Biochemist: What is the target, and where does the binder sit?

Structural biologist: It is a grapevine (Vitis vinifera) protein containing a BLOC-1-related complex subunit 6 C-terminal helix domain, and our sequence may be just one domain of it. The site is a long helical surface, largely hydrophobic with scattered charges. A 71-residue, two-helix minibinder lies along it.

Biochemist: The target sequence is: MENLPIMSETLISESDSDPPSTCPQGSPEHPDACRSESKPTELLRALEVVERDSVAIAESFTSLFASLRLALSEVTSSSVDHMRCFNDAAGRLQESALDAATRGNRYINSCLRLNEEMKGVDGLAMQLKILRRNVDALDSGVNRLTRLP

The starting binder is: MSSLERRVRRLKRKVDSLEEIASKMRVFGEILKEATAALEGGDPEEADELFEELDDLMDDIEEDVIEHERS

The predicted pose of the binder on its target:
């Protein structure tokens, strides 16, 4: 149970007292009963939304991690190939230089690709910040409701 | 009522876990920028050392991801 008054900017207080034009039998004319009854229900709905968002964000982090892991492994493989080219010494200078340039280019391109994948972190961090805010609001609302028993 | 408290507590742990992962990914990005700069500056030995640090950090992040999935 509940968090609603604290999620004021997302879920709670519905700072708008304007009754909608919908006239189904929804609410009585006195919102006090609707307000009293809706706080635990609103808190449960908010909790369900936040739980779903938490799972979605976690799946996004897992997907980004898998992409980063794969991209890093490509960098590591390209580095190993680059270093193997330089181990062959002596009498093959011209061919070794061309091989080294080719593999070095591949190493750089793999690194640039890893940098592109890292751009997703900023977006996820922003989503996570919003999730934290919503969870904290839920926590406050639940604490308030449990103090009222 | 204790069901709601338990679910919120679980969410707090989940978010704490994700924040740790995000923090380590940010550190990963900082080290990656240094490694990229070393490559562009023609110092592949420095870049290789930094990518070894990134490998270690990736293993650390993996442990956190696995722990998050189990929570």
């Amino acid at each position: 149970m509940e968090n609603l008054p604290i999620m004021s900017e997302t879920l709670i207080s519905e700072s708008d007292s304007d009754p909608p034009s919908t006239c189904p039998q929804g609410s009585p004319e006195h919102p006090d009963a609707c307000r009293s009854e809706s706080k635990p229900t609103e808190l449960l709905r908010a909790l369900e939304v936040v739980e779903r968002d938490s799972v979605a964000i976690a799946e996004s982090f897992t997907s980004l991690f898998a992409s980063l892991r794969l991209a890093l492994s490509e960098v590591t493989s390209s580095s190993v190939d680059h270093m193997r080219c330089f181990n062959d010494a002596a009498g093959r200078l011209q061919e070794s230089a061309l091989d080294a340039a080719t593999r070095g280019n591949r190493y750089i391109n793999s690194c640039l690709r890893l940098n592109e994948e890292m751009k997703g972190v900023d977006g996820l961090a922003m989503q996570l910040k919003i999730l934290r805010r919503n969870v904290d609001a839920l926590d406050s609302g639940v604490n308030r409701l449990t103090r009222l028993p | 009522m204790s069901s709601l408290e338990r679910r919120v507590r679980r969410l707090k742990r989940k978010v704490d876990s994700l924040e740790e992962i995000a923090s380590k990914m940010r550190v990963f990005g900082e080290i990656l920028k240094e490694a990229t700069a070393a490559l562009e500056g023609g110092d592949p030995e420095e870049a290789d050392e930094l990518f070894e640090e990134l490998d270690d950090l990736m293993d650390d992040i993996e442990e956190d991801v696995i722990e998050h999935e189990r929570s």

How are replacements judged?

Structural biologist: Every structure and outcome here is computed, and none is measured. Each trial is compared with the best design so far, which we call the template.

Biochemist: Is E19R expected to enhance or reduce affinity?

Structural biologist: It is expected to reduce it. Glu19, in the binder's first helix, rests against target Leu128 and forms a salt bridge with target Arg132. Arginine still reaches Leu128 but puts a positive charge beside Arg132, probably turning attraction into repulsion.

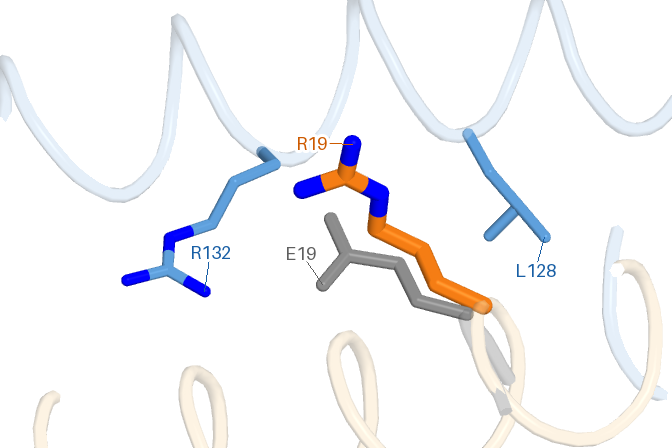
E19R beside target Leu128 and Arg132, with the old side chain gray, the new one orange and target residues blue. Dashes in these pictures mark polar contacts in a single prediction; the text counts only contacts that most of the models share.

Biochemist: Does M58L sacrifice binding strength?

Structural biologist: No, predicted strength improves. Met58, in the binder's second helix, touches target Phe65, Leu68, Arg69 and Leu72. Leucine keeps these except Leu72, and binder Glu5 loses a hydrogen bond to target Thr146. The contacts don't explain the gain, though a compact, less flexible side chain may suit this patch. M58L joins the template.

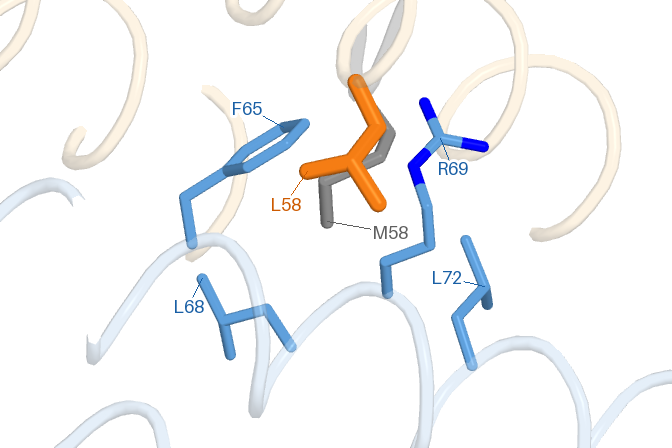
M58L with target Phe65, Leu68, Arg69 and Leu72.

Biochemist: True or false: V8F strengthens binding.

Structural biologist: False; modelled binding gets weaker. Val8, early in the first helix, touches target Asp139. Phenylalanine also reaches target Val135, Leu138 and Val142, but binder Lys12 and Val15 lose packing against target Asp139 and Arg132, respectively. The ring may crowd its neighbours, so more contact need not mean a better fit.

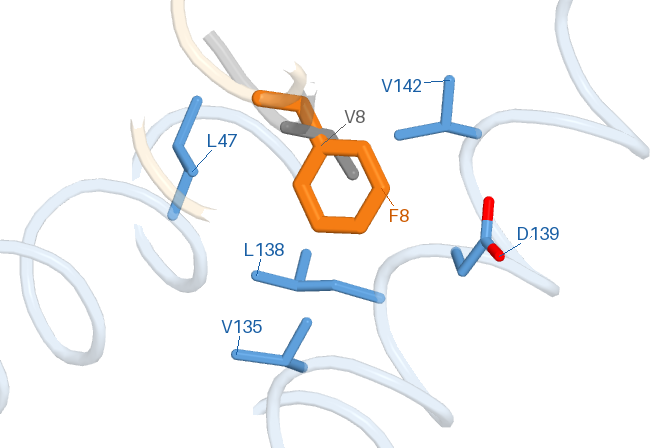
V8F with target Leu47, Val135, Leu138, Asp139 and Val142.

Biochemist: How does binding shift, if at all, with P44F?

Structural biologist: It hardly shifts in the prediction. Pro44, at the start of the second helix, lies against target His82 and Met83, whereas phenylalanine finds no consistent partner. The proline's contacts therefore seem dispensable. The template stays.

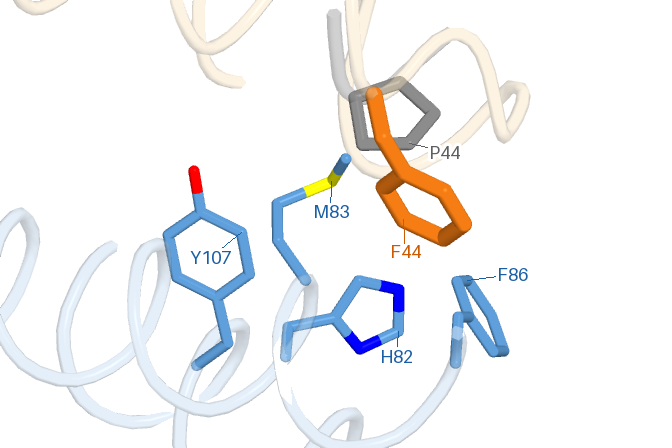
P44F with target His82, Met83, Phe86 and Tyr107.

Biochemist: Good or bad for binding: R26T?

Structural biologist: Neither, by prediction. Arg26 in the first helix only grazes target Val121 and Ala125, and threonine just brushes Val121. Such a peripheral side chain probably contributes little, and the template is unchanged.

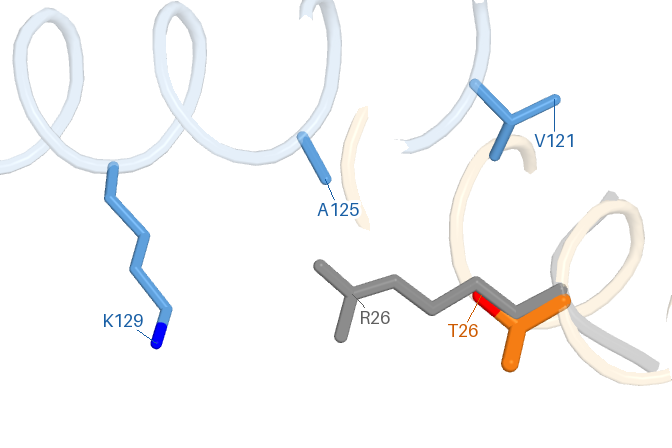
R26T with target Val121, Ala125 and Lys129.

Biochemist: If we make L18P, do we lose affinity?

Structural biologist: Yes, predicted affinity falls sharply. Leu18 nestles between target Ala58 and Leu128. With proline there is no reliable bound arrangement to inspect. The likely cost is twofold: a hydrophobic anchor goes, and proline, lacking a backbone amide hydrogen, disrupts the first helix.

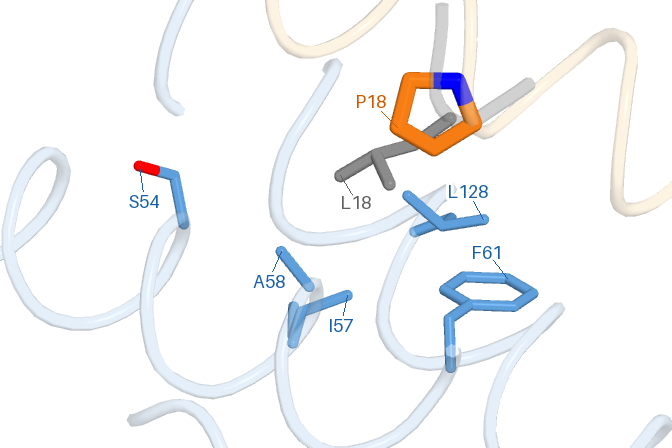
L18P with target Ser54, Ile57, Ala58, Phe61 and Leu128.

Biochemist: Are R7Y, D16Y and L39Y together expected to enhance or reduce affinity?

Structural biologist: They are expected to reduce it greatly. Along the first helix, Arg7 pairs with target Glu51, Asp16 pairs with target Arg132, and Leu39 meets target Tyr107 and Cys111. Tyrosines cannot make those salt bridges and add considerable bulk. The variant cannot be placed confidently, and no single replacement can be blamed.

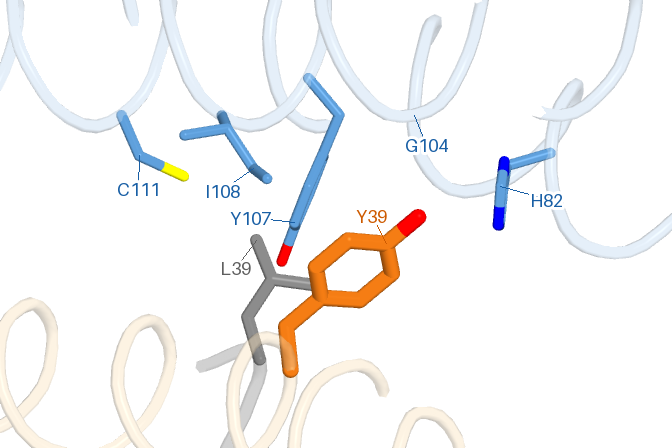
L39Y with target His82, Gly104, Tyr107, Ile108 and Cys111.

Biochemist: Does L32F sacrifice binding strength?

Structural biologist: Yes, computed strength drops. Leu32 in the first helix fits against target Leu114, Asn115 and Met118. Phenylalanine keeps Leu114 but turns toward target Val75 and Cys111. Binder Thr36 also loses its contact with Cys111 and its hydrogen bond to Asn115, suggesting that the ring disturbs the local fit.

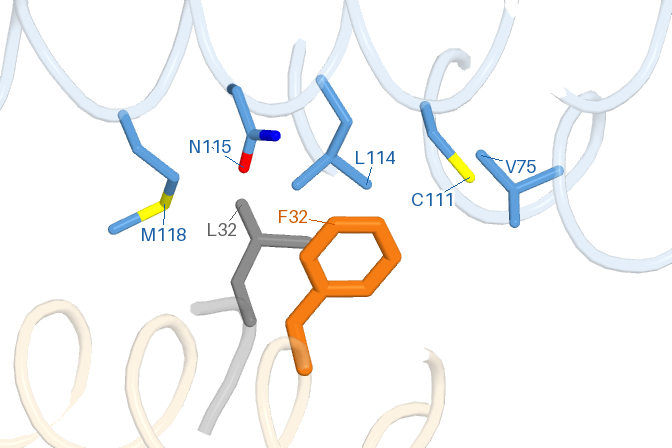
L32F with target Val75, Cys111, Leu114, Asn115 and Met118.

Biochemist: True or false: combining E45Q, F51L and E69V strengthens binding.

Structural biologist: False; predicted binding is far weaker. All are in the second helix. Glu45 and Glu69 only skim target Met83 and Thr62, and their replacements make no lasting contact. Phe51 spans target Val75, Tyr107 and Cys111, while leucine reaches just Leu72 and Val75. Losing the ring's reach is a plausible cause, but this trial doesn't isolate it.

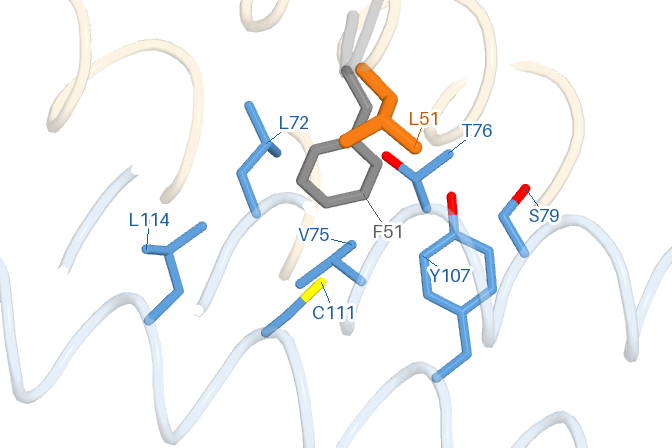
F51L with target Leu72, Val75, Thr76, Ser79, Tyr107, Cys111 and Leu114.

Biochemist: How does binding shift with V15G, E19D and G29P together?

Structural biologist: It shifts far downward in the prediction, leaving no trustworthy complex. Glycine removes the side chain with which Val15 meets target Leu131 and Arg132. Aspartate keeps the charge of Glu19 but has less reach toward Arg132. Proline enters mid-helix where Gly29 lightly touches target Met118. Any of these could hurt, and both glycine and proline tend to destabilize helices.

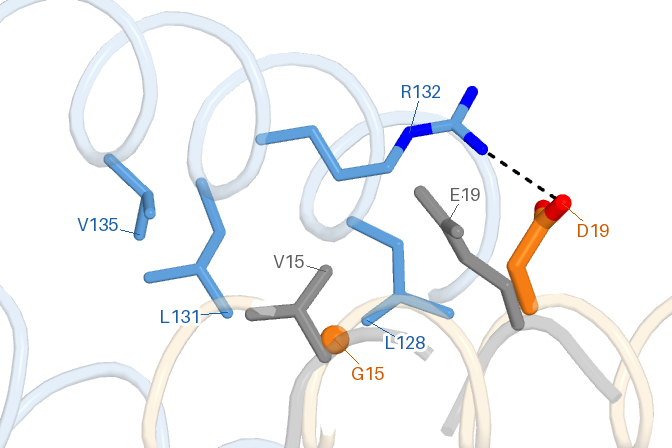
V15G and E19D with target Leu128, Leu131, Arg132 and Val135.

Biochemist: Good or bad for binding: L58F?

Structural biologist: Bad, according to the prediction. Phenylalanine keeps the leucine's contacts with target Phe65, Leu68 and Arg69 and adds Leu72, as methionine did. The contacts alone don't explain the decline. Since leucine beats both, its compact shape may matter more than reach.

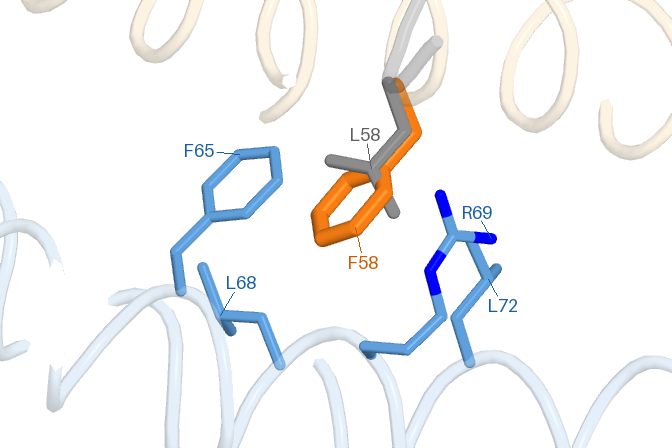
L58F with target Phe65, Leu68, Arg69 and Leu72.

Biochemist: If we make R7K, E19Q and I61W, do we lose affinity?

Structural biologist: Yes, expected affinity falls steeply, and no dependable binding mode emerges. Lysine keeps the charge that Arg7 offers target Glu51, though with different geometry. Glutamine removes the charge facing target Arg132. Tryptophan adds bulk where Ile61, in the second helix, meets target Phe65. Their effects cannot be separated.

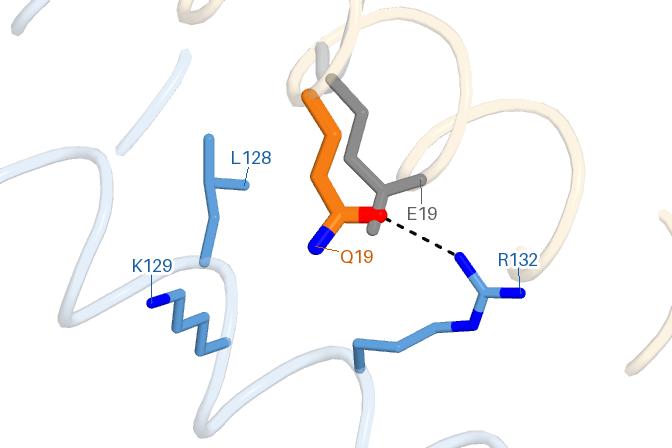
E19Q with target Leu128, Lys129 and Arg132.

Biochemist: Is L18K expected to enhance or reduce affinity?

Structural biologist: It is expected to reduce it greatly. Lysine keeps the leucine's contact with target Leu128 but loses Ala58. Binder Ala22 also parts from target Phe61, and binder Leu58 and Glu62 lose their packing against target Phe65. Lysine is comfortable in helices, so together with the proline result this suggests that the position needs a hydrophobic side chain as well as an intact backbone.

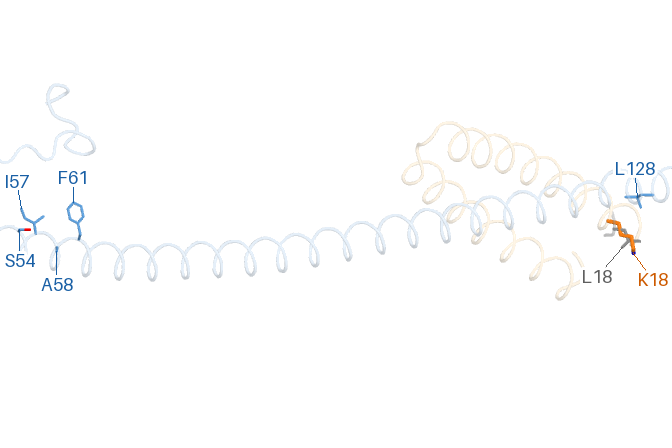
L18K with target Ser54, Ile57, Ala58, Phe61 and Leu128.

Biochemist: Does L32Q sacrifice binding strength?

Structural biologist: Yes, some modelled strength is sacrificed. Glutamine keeps target Leu114 and hydrogen-bonds to Asn115, but loses Met118, while binder Thr36 loses target Cys111. The new bond apparently cannot repay the lost hydrophobic fit. Phenylalanine gave up Met118 too, so leucine seems to offer the more suitable size and chemistry.

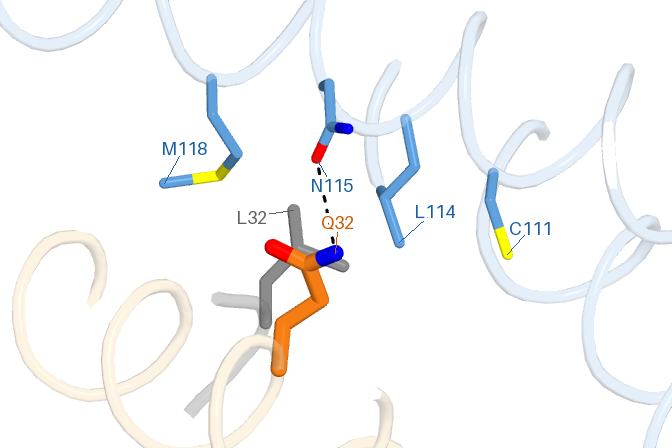
L32Q with target Cys111, Leu114, Asn115 and Met118.

Biochemist: True or false: E19Y strengthens binding.

Structural biologist: False; predicted binding is much weaker, with no convincing placement on the target. Tyrosine cannot reproduce the salt bridge from Glu19 to target Arg132, and its ring may fit poorly beside target Leu128. Even a neutral replacement does badly, so repulsion is probably only part of the story at this position.

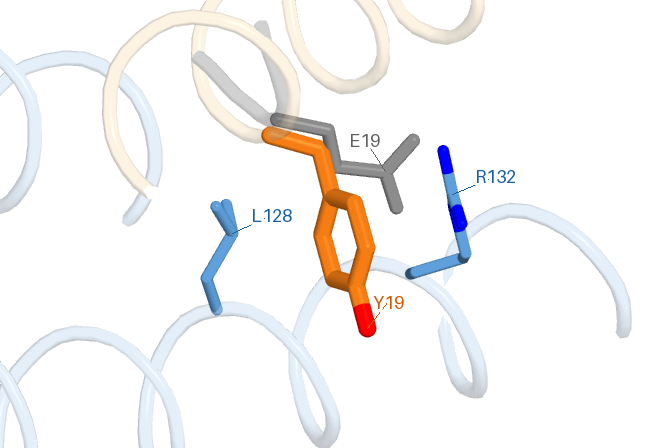
E19Y with target Leu128 and Arg132.

Biochemist: How does binding shift with M25F, P44F and D55E together?

Structural biologist: It shifts upward in the prediction. Met25, in the first helix, touches target Phe61, Phe65 and Val121. Phenylalanine gives up Val121 but adds Leu64 and Leu68, setting a ring among aromatic and aliphatic partners. Phe44 leaves the proline's partners and now meets target Tyr107. Asp55, in the second helix, only grazes target Leu72, whereas the longer glutamate lies against Leu72 and Thr76 and hydrogen-bonds to Thr76.

P44F alone made little difference, which hints at the other replacements, but none can be credited individually. All three enter the template.

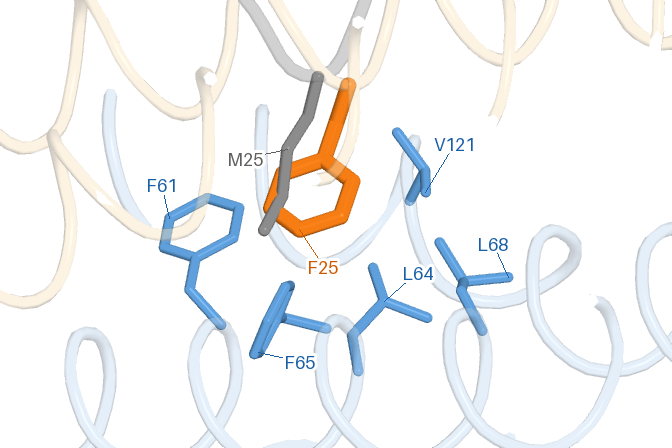
M25F with target Phe61, Leu64, Phe65, Leu68 and Val121.

Biochemist: Good or bad for binding: L39V?

Structural biologist: Good, by prediction. Leu39, late in the first helix, touches target Tyr107 and Cys111. Valine keeps both and adds Ile108, so the shorter side chain may let this end settle more snugly. L39V is carried into the template.

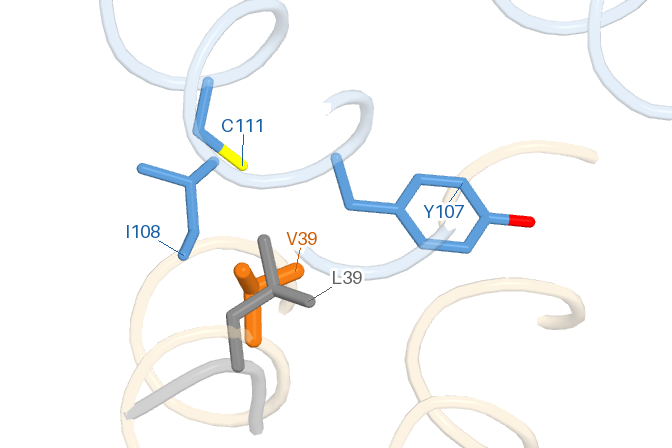
L39V with target Tyr107, Ile108 and Cys111.

Biochemist: If we make V65I, do we lose affinity?

Structural biologist: No, computed affinity is about the same. Val65, late in the second helix, touches target Thr62, and isoleucine touches target Phe65 instead. This looks like an even exchange between similar side chains. The template keeps valine.

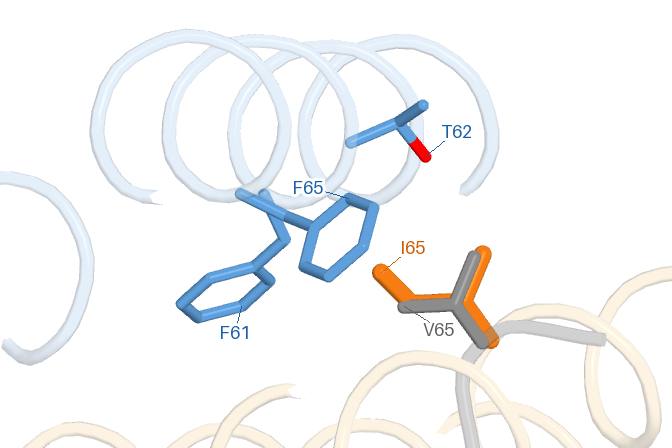
V65I with target Phe61, Thr62 and Phe65.

Biochemist: Are L11R, A35Y and T36D together expected to enhance or reduce affinity?

Structural biologist: They are expected to reduce it substantially. All lie in the first helix. Leu11 sits among target Leu47, Val50, Glu51 and Val135; arginine loses Leu47 and Val135 while hydrogen-bonding to target Ser54. Ala35 only brushes target Cys111, whereas tyrosine presses against it and hydrogen-bonds to target Tyr107. Asp36 preserves the threonine's hydrogen bond to target Asn115.

Meanwhile, binder Phe51 loses Tyr107 and Cys111. A charge in a greasy pocket and a ring displacing Phe51 are both plausible causes, and this trial can't distinguish them.

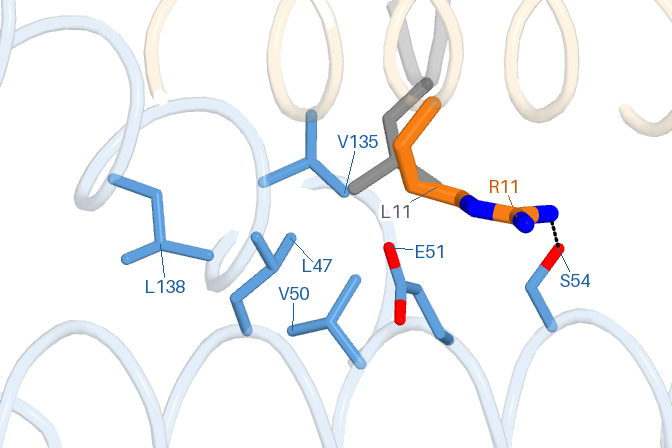
L11R with target Leu47, Val50, Glu51, Ser54, Val135 and Leu138.

Biochemist: Which design is best overall?

Structural biologist: The template carrying M25F, L39V, P44F, D55E and M58L. It is predicted to bind far better than the starting design, with a confidently modelled interface.

Its sequence is: MSSLERRVRRLKRKVDSLEEIASKFRVFGEILKEATAAVEGGDFEEADELFEELEDLLDDIEEDVIEHERS

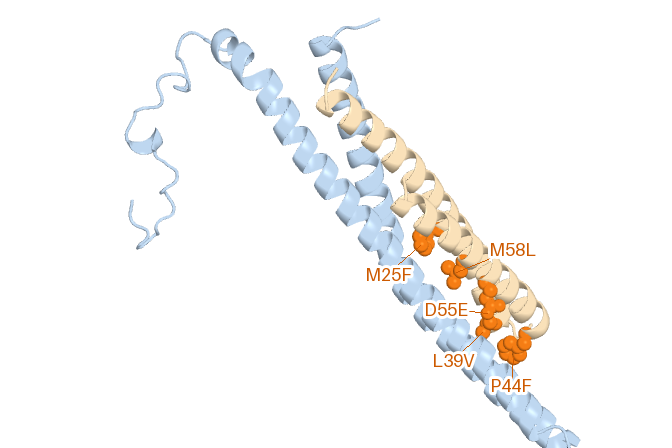
The whole final complex, with the target pale blue, the binder pale orange and side chains that differ from the start as orange spheres.

Biochemist: So what does this target want from a binder?

Structural biologist: The predictions favor intact helices presenting a long, closely fitted hydrophobic face. Single replacements support binder Leu18 against target Ala58, Phe61 and Leu128, Leu32 against Leu114 and Asn115, and Leu58 against Phe65, Leu68 and Arg69. They also favor small valines at binder positions 8 and 39, and Glu19 paired with target Arg132.

Binder Leu11, Val15, Phe25 and Phe51 extend the hydrophobic face, and Glu55 bonds to target Thr76, though these were changed only in combinations. Complementary charges line the interface, including binder Arg7 with target Glu51, Asp16 with Arg132, and Glu62 with Arg69. Binder positions 26, 44 and 65 look more forgiving.

The predictions argue against proline within the first helix, polar or charged side chains at 18 and 32, giving up the glutamate at 19, and aromatic rings at 8, 32 and 58, even where they reach new partners.